Designing a minibinder against an ANTAR domain-containing protein

Target, an ANTAR domain-containing protein or a portion of one: MEDAFRMAMVSVDDPTTDVKALPHSFLAVLPVTGASVSTLGDFLGSQTVSATDTSSAWLDELQFDLGEGPCWDALRLAAPVKETDLRGARGPARWPAFGRAVQDRDIASIFAFPLTLGSLRFGAVDLYSRVPLDLDGEQTRHASALASAVARRVLRDSIAATEFQDETTLSPFSRRQVHQATGVVLAQLDIDAEDALLLLQSRAFATESSVMSVADDVLAGRLIFTKDRGAIEVGS

Starting binder, 71 residues: MSREEFERRRRAAIAAIQALLRRLENNDPQVGRDMRELLEEVLRAAQKPNFNPLGLRTAEILAATFGRQLS

Here is the predicted structure of the unmutated complex.
Amino acid sequence: MEDAFRMAMVSVDDPTTDVKALPHSFLAVLPVTGASVSTLGDFLGSQTVSATDTSSAWLDELQFDLGEGPCWDALRLAAPVKETDLRGARGPARWPAFGRAVQDRDIASIFAFPLTLGSLRFGAVDLYSRVPLDLDGEQTRHASALASAVARRVLRDSIAATEFQDETTLSPFSRRQVHQATGVVLAQLDIDAEDALLLLQSRAFATESSVMSVADDVLAGRLIFTKDRGAIEVGS
Amino acid sequence: MSREEFERRRRAAIAAIQALLRRLENNDPQVGRDMRELLEEVLRAAQKPNFNPLGLRTAEILAATFGRQLS
């Protein structure tokens, strides 16, 4: 266990390690089924960086769309968030929409570790298991240490990427349209990015569509948010 | 955004990051070293000719965030 943790830390700290290997380091140290590394919020946008499996990626996308879930709480609290048993007719009370969405999936426990540097909070590592699972103090400390090393790697890669962004090519994990649409809305309404994103999420919820679909509509000019006499209005 | 507005904000972000770097102390724990390395990378990027609005927003967020933390 201690040897596995030390080896995982060496791997994550090595700048030549493939970014796809980062979430696998958590599987080497913890008895979890899958893991993902993601960015969250205004600084780097909300996007999966890498995931070990399709369930991890789906859990990320669900939380991004809902604006709710363990990764958002971990970001807000700058602390690990643990749900050792998701099973039940109602799901966890703190995430009613997320809990309902995951209740019929083969996911029994979930853990989120924030990606931080000082007061900067910019992402999360999500871990899940198909069985109820409790992480003890040593496991939690190991996961937190790994998350800190991952945070350093993600920040470095993100700074390098700002110079060579390809706006015409999208990866399967890209949420670039959401980020771009948030920028359009905040500029039009003179509001901050968090409020602009909330408008996109609220529209997606109201129309039973994805946030990506709403973002595409904004960028295409099919959906416009305007202020009229102090009220925010939606046109098309 | 206008090129004039971009350049004004660029200069302000550079100045803010330089001020933060001067206030960081070598006796900080691991977090302080990581913050310094990040701010130095952003400063180098901000001085390059290909610096763009995405980089500017990144620099401004970092400057504001760490400015609150270190003040």

The site combines hydrophobic target residues (F43, L117, L120, L155, I159) with charged ones (R152, R156, E163). Binder helix 2 sets M35, L38 and V42 against the hydrophobic surface and pairs D34, E37 and E41 with the arginines. Binder helix 3 runs from target T162 across F43 and L120 to the G118–S119 loop.

All structures and outcomes here are a model's predictions, plausible but untested by experiment. Each mutant is built on and compared with the baseline, the best design so far.

1. The binder replacements L54→F and L62→N are together predicted to be strongly deleterious. In helix 3, L54 rests on target T162, and L62 on target F43 and L120. The mutant cannot be placed reliably on the target. A polar amide in a hydrophobic patch is a likely cause, but its effect cannot be separated from that of the larger ring at 54.

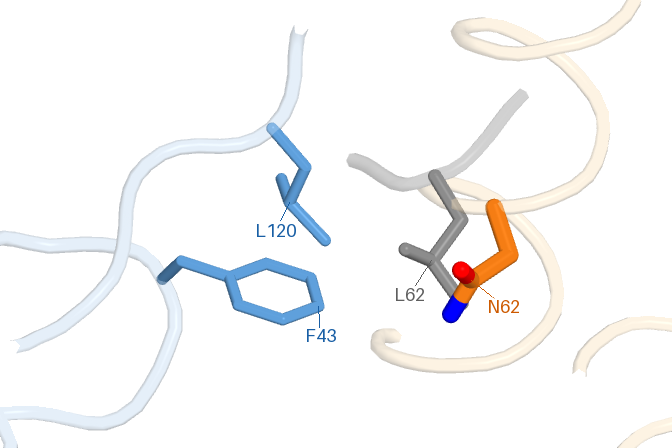
Binder L62→N beside target F43 and L120, with the old side chain in gray, the new one in orange and target residues in blue. Throughout, dashed lines are the polar contacts of just the one model drawn; only those that persist from model to model count as bonds in the text.

2. With D34→V, predicted affinity is lower. Binder D34, in helix 2, lies against target R152 and forms a salt bridge with it. The mutant's binding geometry is uncertain, but valine has no charge to offer an arginine, which probably accounts for the loss.

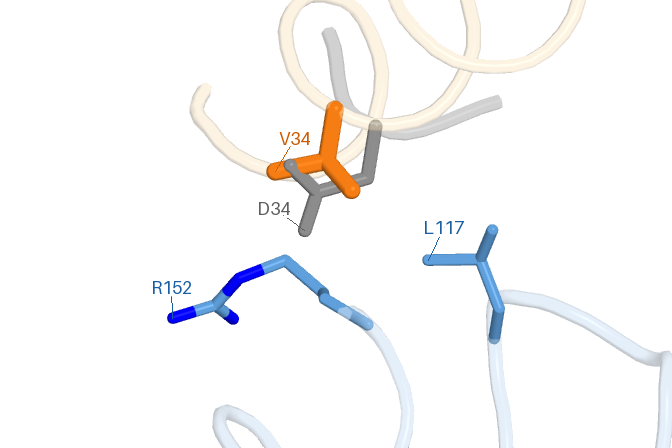
Binder D34→V, with target L117 and R152.

3. K48→Y with L62→Y comes out behind in the prediction, and no dependable complex emerges. Binder loop residue K48 forms a salt bridge with target E163 that tyrosine cannot reproduce. At binder position 62, tyrosine may be too bulky for the space by target F43 and L120. Either replacement could be responsible.

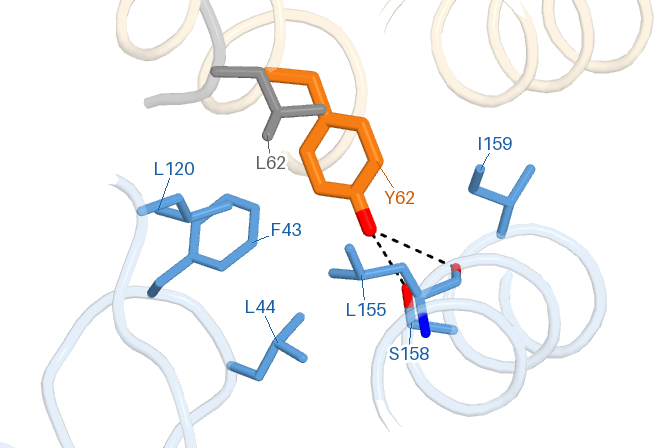
Binder L62→Y, with target F43, L44, L120, L155, S158 and I159.

4. T58→P and Q69→D together give much lower predicted affinity. In the baseline, binder T58 touches target F43, while binder Q69 lies along target G118 and S119 and hydrogen-bonds to the serine. The mutant's contacts are unresolved. Proline lacks a backbone NH and may distort helix 3, though this pair alone cannot assign the blame.

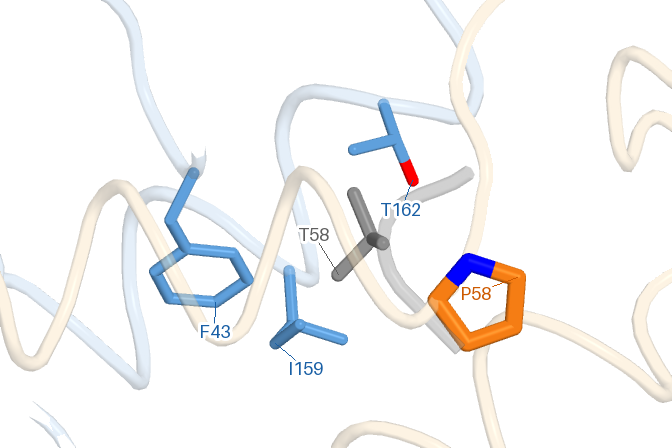
Binder T58→P, laid onto the baseline's pose, with target F43, I159 and T162.

5. Q30→Y is predicted to be neutral. Neither side chain at this helix 2 position holds a lasting contact with the target, so the ring appears to add nothing. Binder M35 slips off target L117 without evident cost. The starting design remains the baseline.

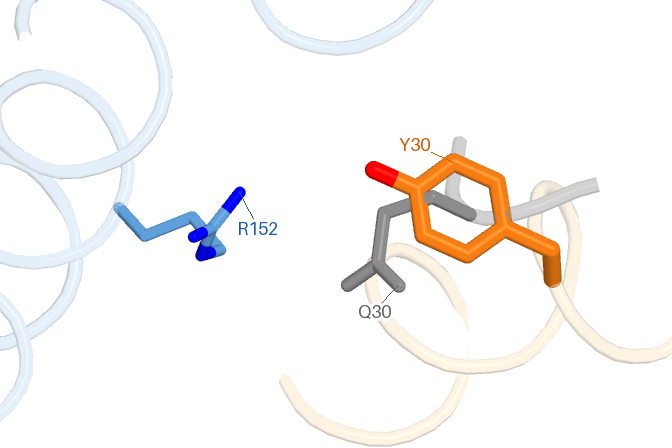
Binder Q30→Y, with target R152.

6. E41→D is predicted to be beneficial and enters the baseline. Binder E41 forms a salt bridge from helix 2 to target R156, whereas the shorter aspartate only grazes R156 and I159. Elsewhere, binder R57 gains a hydrogen bond to the backbone of target F43. The binder may settle a little differently, but the local contacts do not explain the gain.

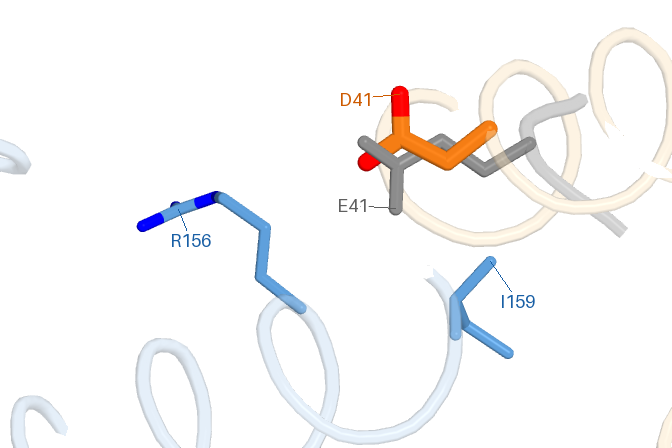
Binder E41→D, with target R156 and I159.

7. With T58→Y, predicted affinity is much higher, and the replacement is kept. Threonine reaches only target F43, while tyrosine spans F43, L44, S158, I159 and T162. The large ring probably fills space between the target's loop and helix that threonine leaves open. Binder D41 also forms a salt bridge with target R156, although binder L38 loses touch with target I159.

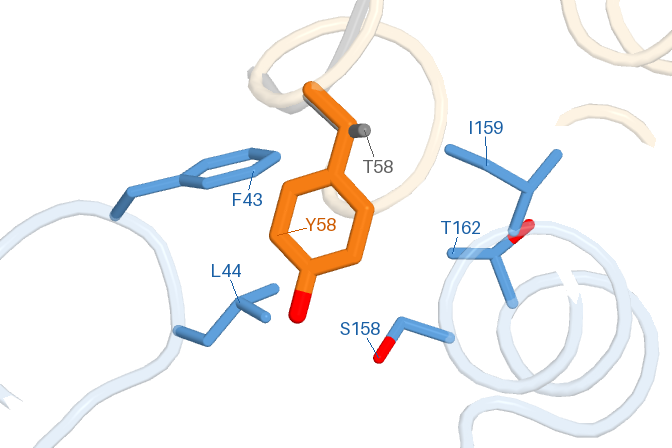
Binder T58→Y, with target F43, L44, S158, I159 and T162.

8. R57→H comes out level in the prediction, so arginine stays. From helix 3, both residues hydrogen-bond to the backbone of target D42 and F43. This suggests that hydrogen bonding matters more here than arginine's length or charge.

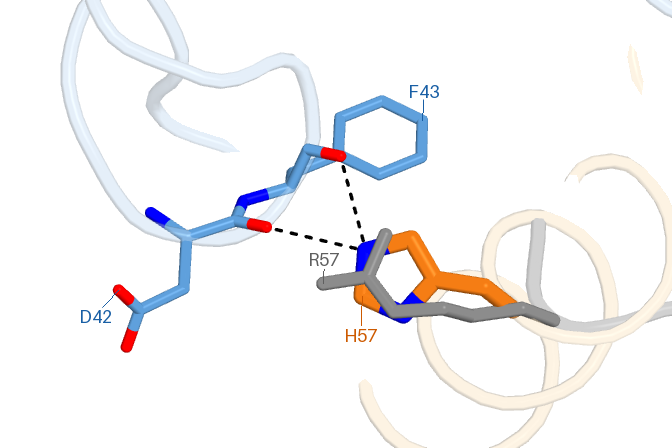
Binder R57→H, with target D42 and F43.

9. The pair L54→Y and Q69→Y is predicted to be deleterious. Binder Y54 keeps target T162 and reaches A161 and F173, but binder Y58 loses T162 and binder R57 loses its bond to target F43. Binder Y69 still lies on target G118 and S119 but no longer hydrogen-bonds there. These losses may outweigh the added packing, including some along helix 2, though neither replacement is tested alone.

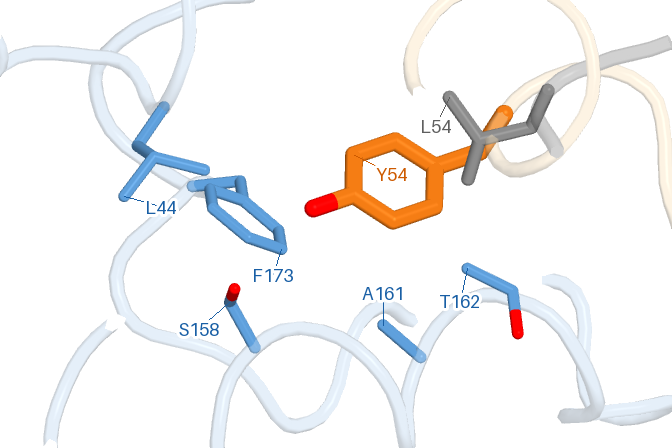
Binder L54→Y, with target L44, S158, A161, T162 and F173.

10. F66→V falls far behind in the prediction. The phenylalanine in helix 3 covers target L117 and L120, and valine maintains neither contact. Binder L62 also leaves target F43, and binder Q69 loses target G118 and its bond to the S119 backbone. Binder D34 and M35 now meet target L117, yet this does not compensate. The ring seems to anchor this end of the helix.

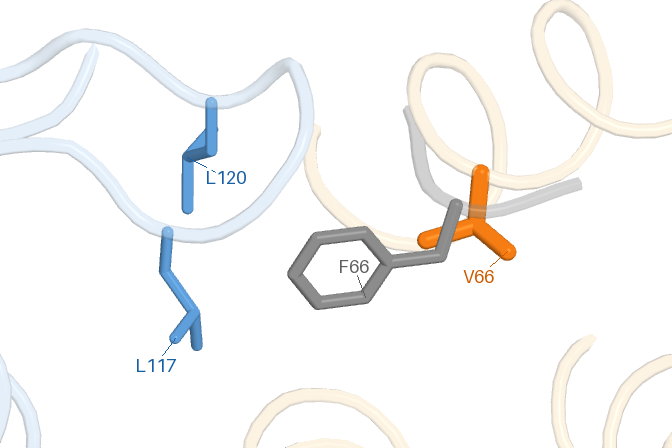
Binder F66→V, with target L117 and L120.

11. L38→I with Q69→D comes out ahead in the prediction, and both are carried forward. Binder I38 retains target L117 and L155 and adds R156, while binder D69 preserves glutamine's packing and its hydrogen bonds to target S119. Binder D34 and M35 gain target L117, and binder L62 trades target L120 for I159. The credit belongs to the pair. Since D69 is tolerated here, proline becomes the likelier culprit in mutant 4.

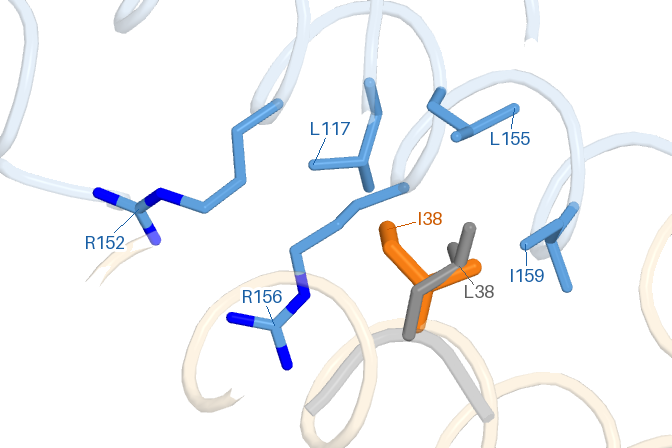
Binder L38→I, with target L117, R152, L155, R156 and I159.

12. P53→T and L54→M leave predicted affinity about the same and are not kept. At the start of helix 3, binder P53 merely brushes target E167, and threonine finds no stable partner. Binder M54 keeps leucine's contact with target T162 but not with Q165. This edge of the interface appears tolerant of modest changes.

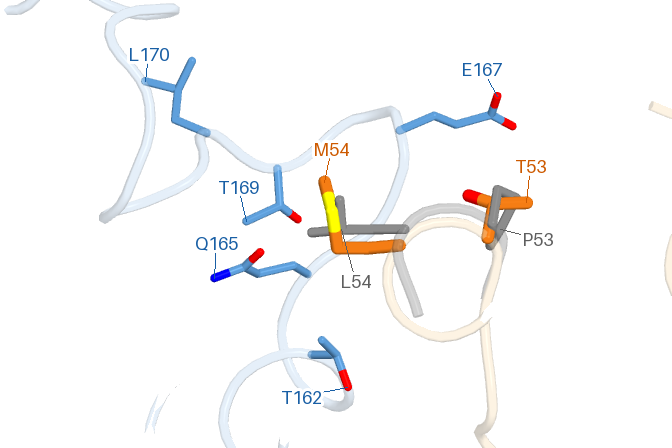
Binder L54→M and P53→T, with target T162, Q165, E167, T169 and L170.

13. For A45→V, the prediction is neutral, and alanine stays. Binder A45, in helix 2, does not engage the target, and valine only skims target I159 and T162, perhaps too lightly to matter. Other changes are mixed: binder I38 gains target I159 and binder N50 bonds to the backbone of target E163, but binder M35 loses target L117.

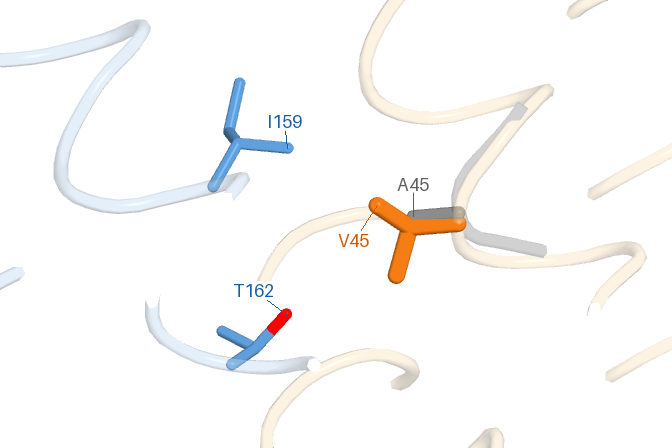
Binder A45→V, with target I159 and T162.

14. M35→K ties with the baseline in the prediction and is not adopted. Methionine in helix 2 leans on target L117, whereas lysine makes only glancing contact with L117 and G118. Binder F66 also loses target L120. The methionine contact, which comes and goes among mutants, seems to contribute little.

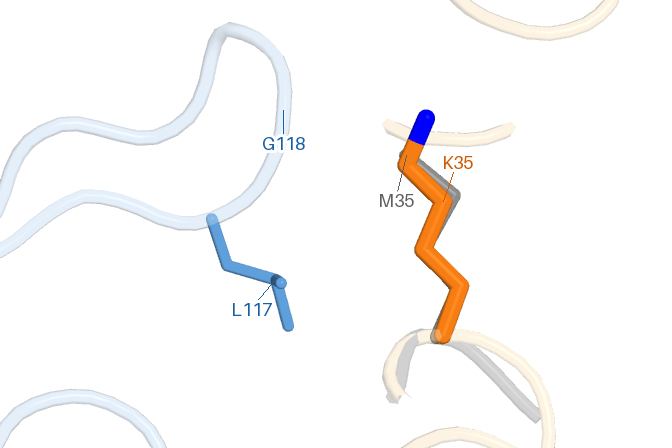
Binder M35→K, with target L117 and G118.

15. Combining A15→D with M35→K is predicted to be neutral, leaving the baseline unchanged. Binder position 15, in helix 1, has no persistent target contact with either side chain. Here binder K35 does rest on target L117, presumably using the hydrocarbon part of its chain much as methionine does.

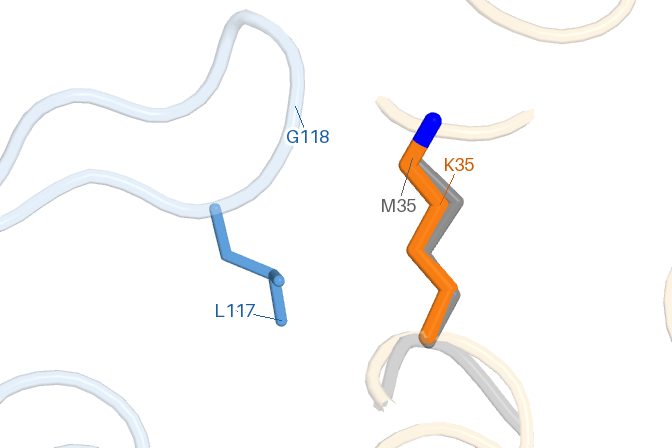
Binder M35→K in the double mutant, with target L117 and G118.

16. E25→A makes no appreciable difference to predicted affinity and is not retained. This helix 1 position lies away from the target both before and after, which probably explains why its charge is dispensable.

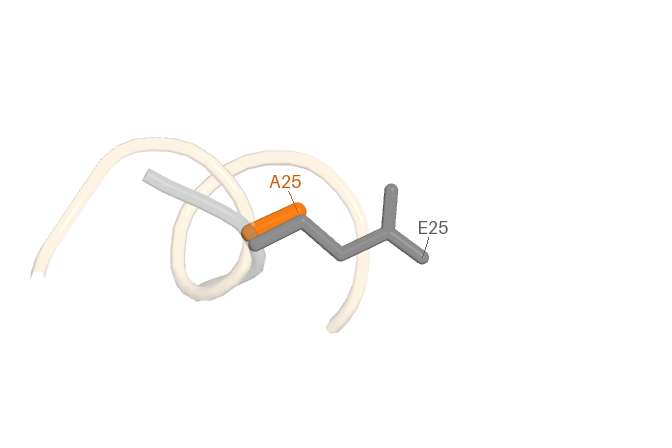
Binder E25→A, with no target residue near enough to draw.

The best design overall is mutant 11, which carries L38→I, E41→D, T58→Y and Q69→D. Its interface is modelled with confidence, and its predicted affinity is much higher than that of the starting binder.

Final sequence: MSREEFERRRRAAIAAIQALLRRLENNDPQVGRDMREILEDVLRAAQKPNFNPLGLRYAEILAATFGRDLS

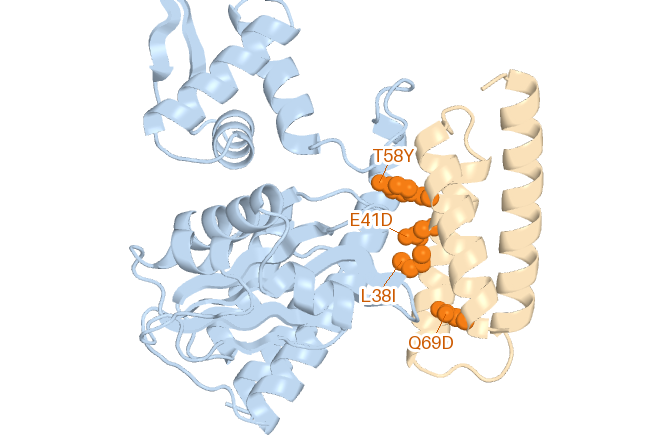
The final complex, with the target in pale blue, the binder in pale orange and side chains that differ from the start as orange spheres.

Against this target, the predictions favor large aromatic side chains at binder positions 58 and 66: tyrosine between the target's F43 loop and the helix bearing S158 and T162, and phenylalanine over target L117 and L120. These have the largest effects among the single replacements. Leucine appears to suit binder position 62, although its alternatives occur only in double mutants.

Around this core, the predictions favor acidic residues on binder helix 2 facing target R152 and R156, with aspartate preferred to valine at 34 and to glutamate at 41. They also favor hydrophobic I38 together with D69 on the binder, the latter hydrogen-bonding to target S119. Binder position 57 accepts either arginine or histidine for bonding to the target backbone, and positions 15, 25, 30, 35, 45 and 53 show little response to the replacements tried. The changes to avoid are a small side chain at 58 or 66, loss of the acid at 34 and, less certainly, proline within helix 3, aromatic rings at 54, asparagine or tyrosine at 62, and tyrosine in place of the polar contacts at 48 and 69.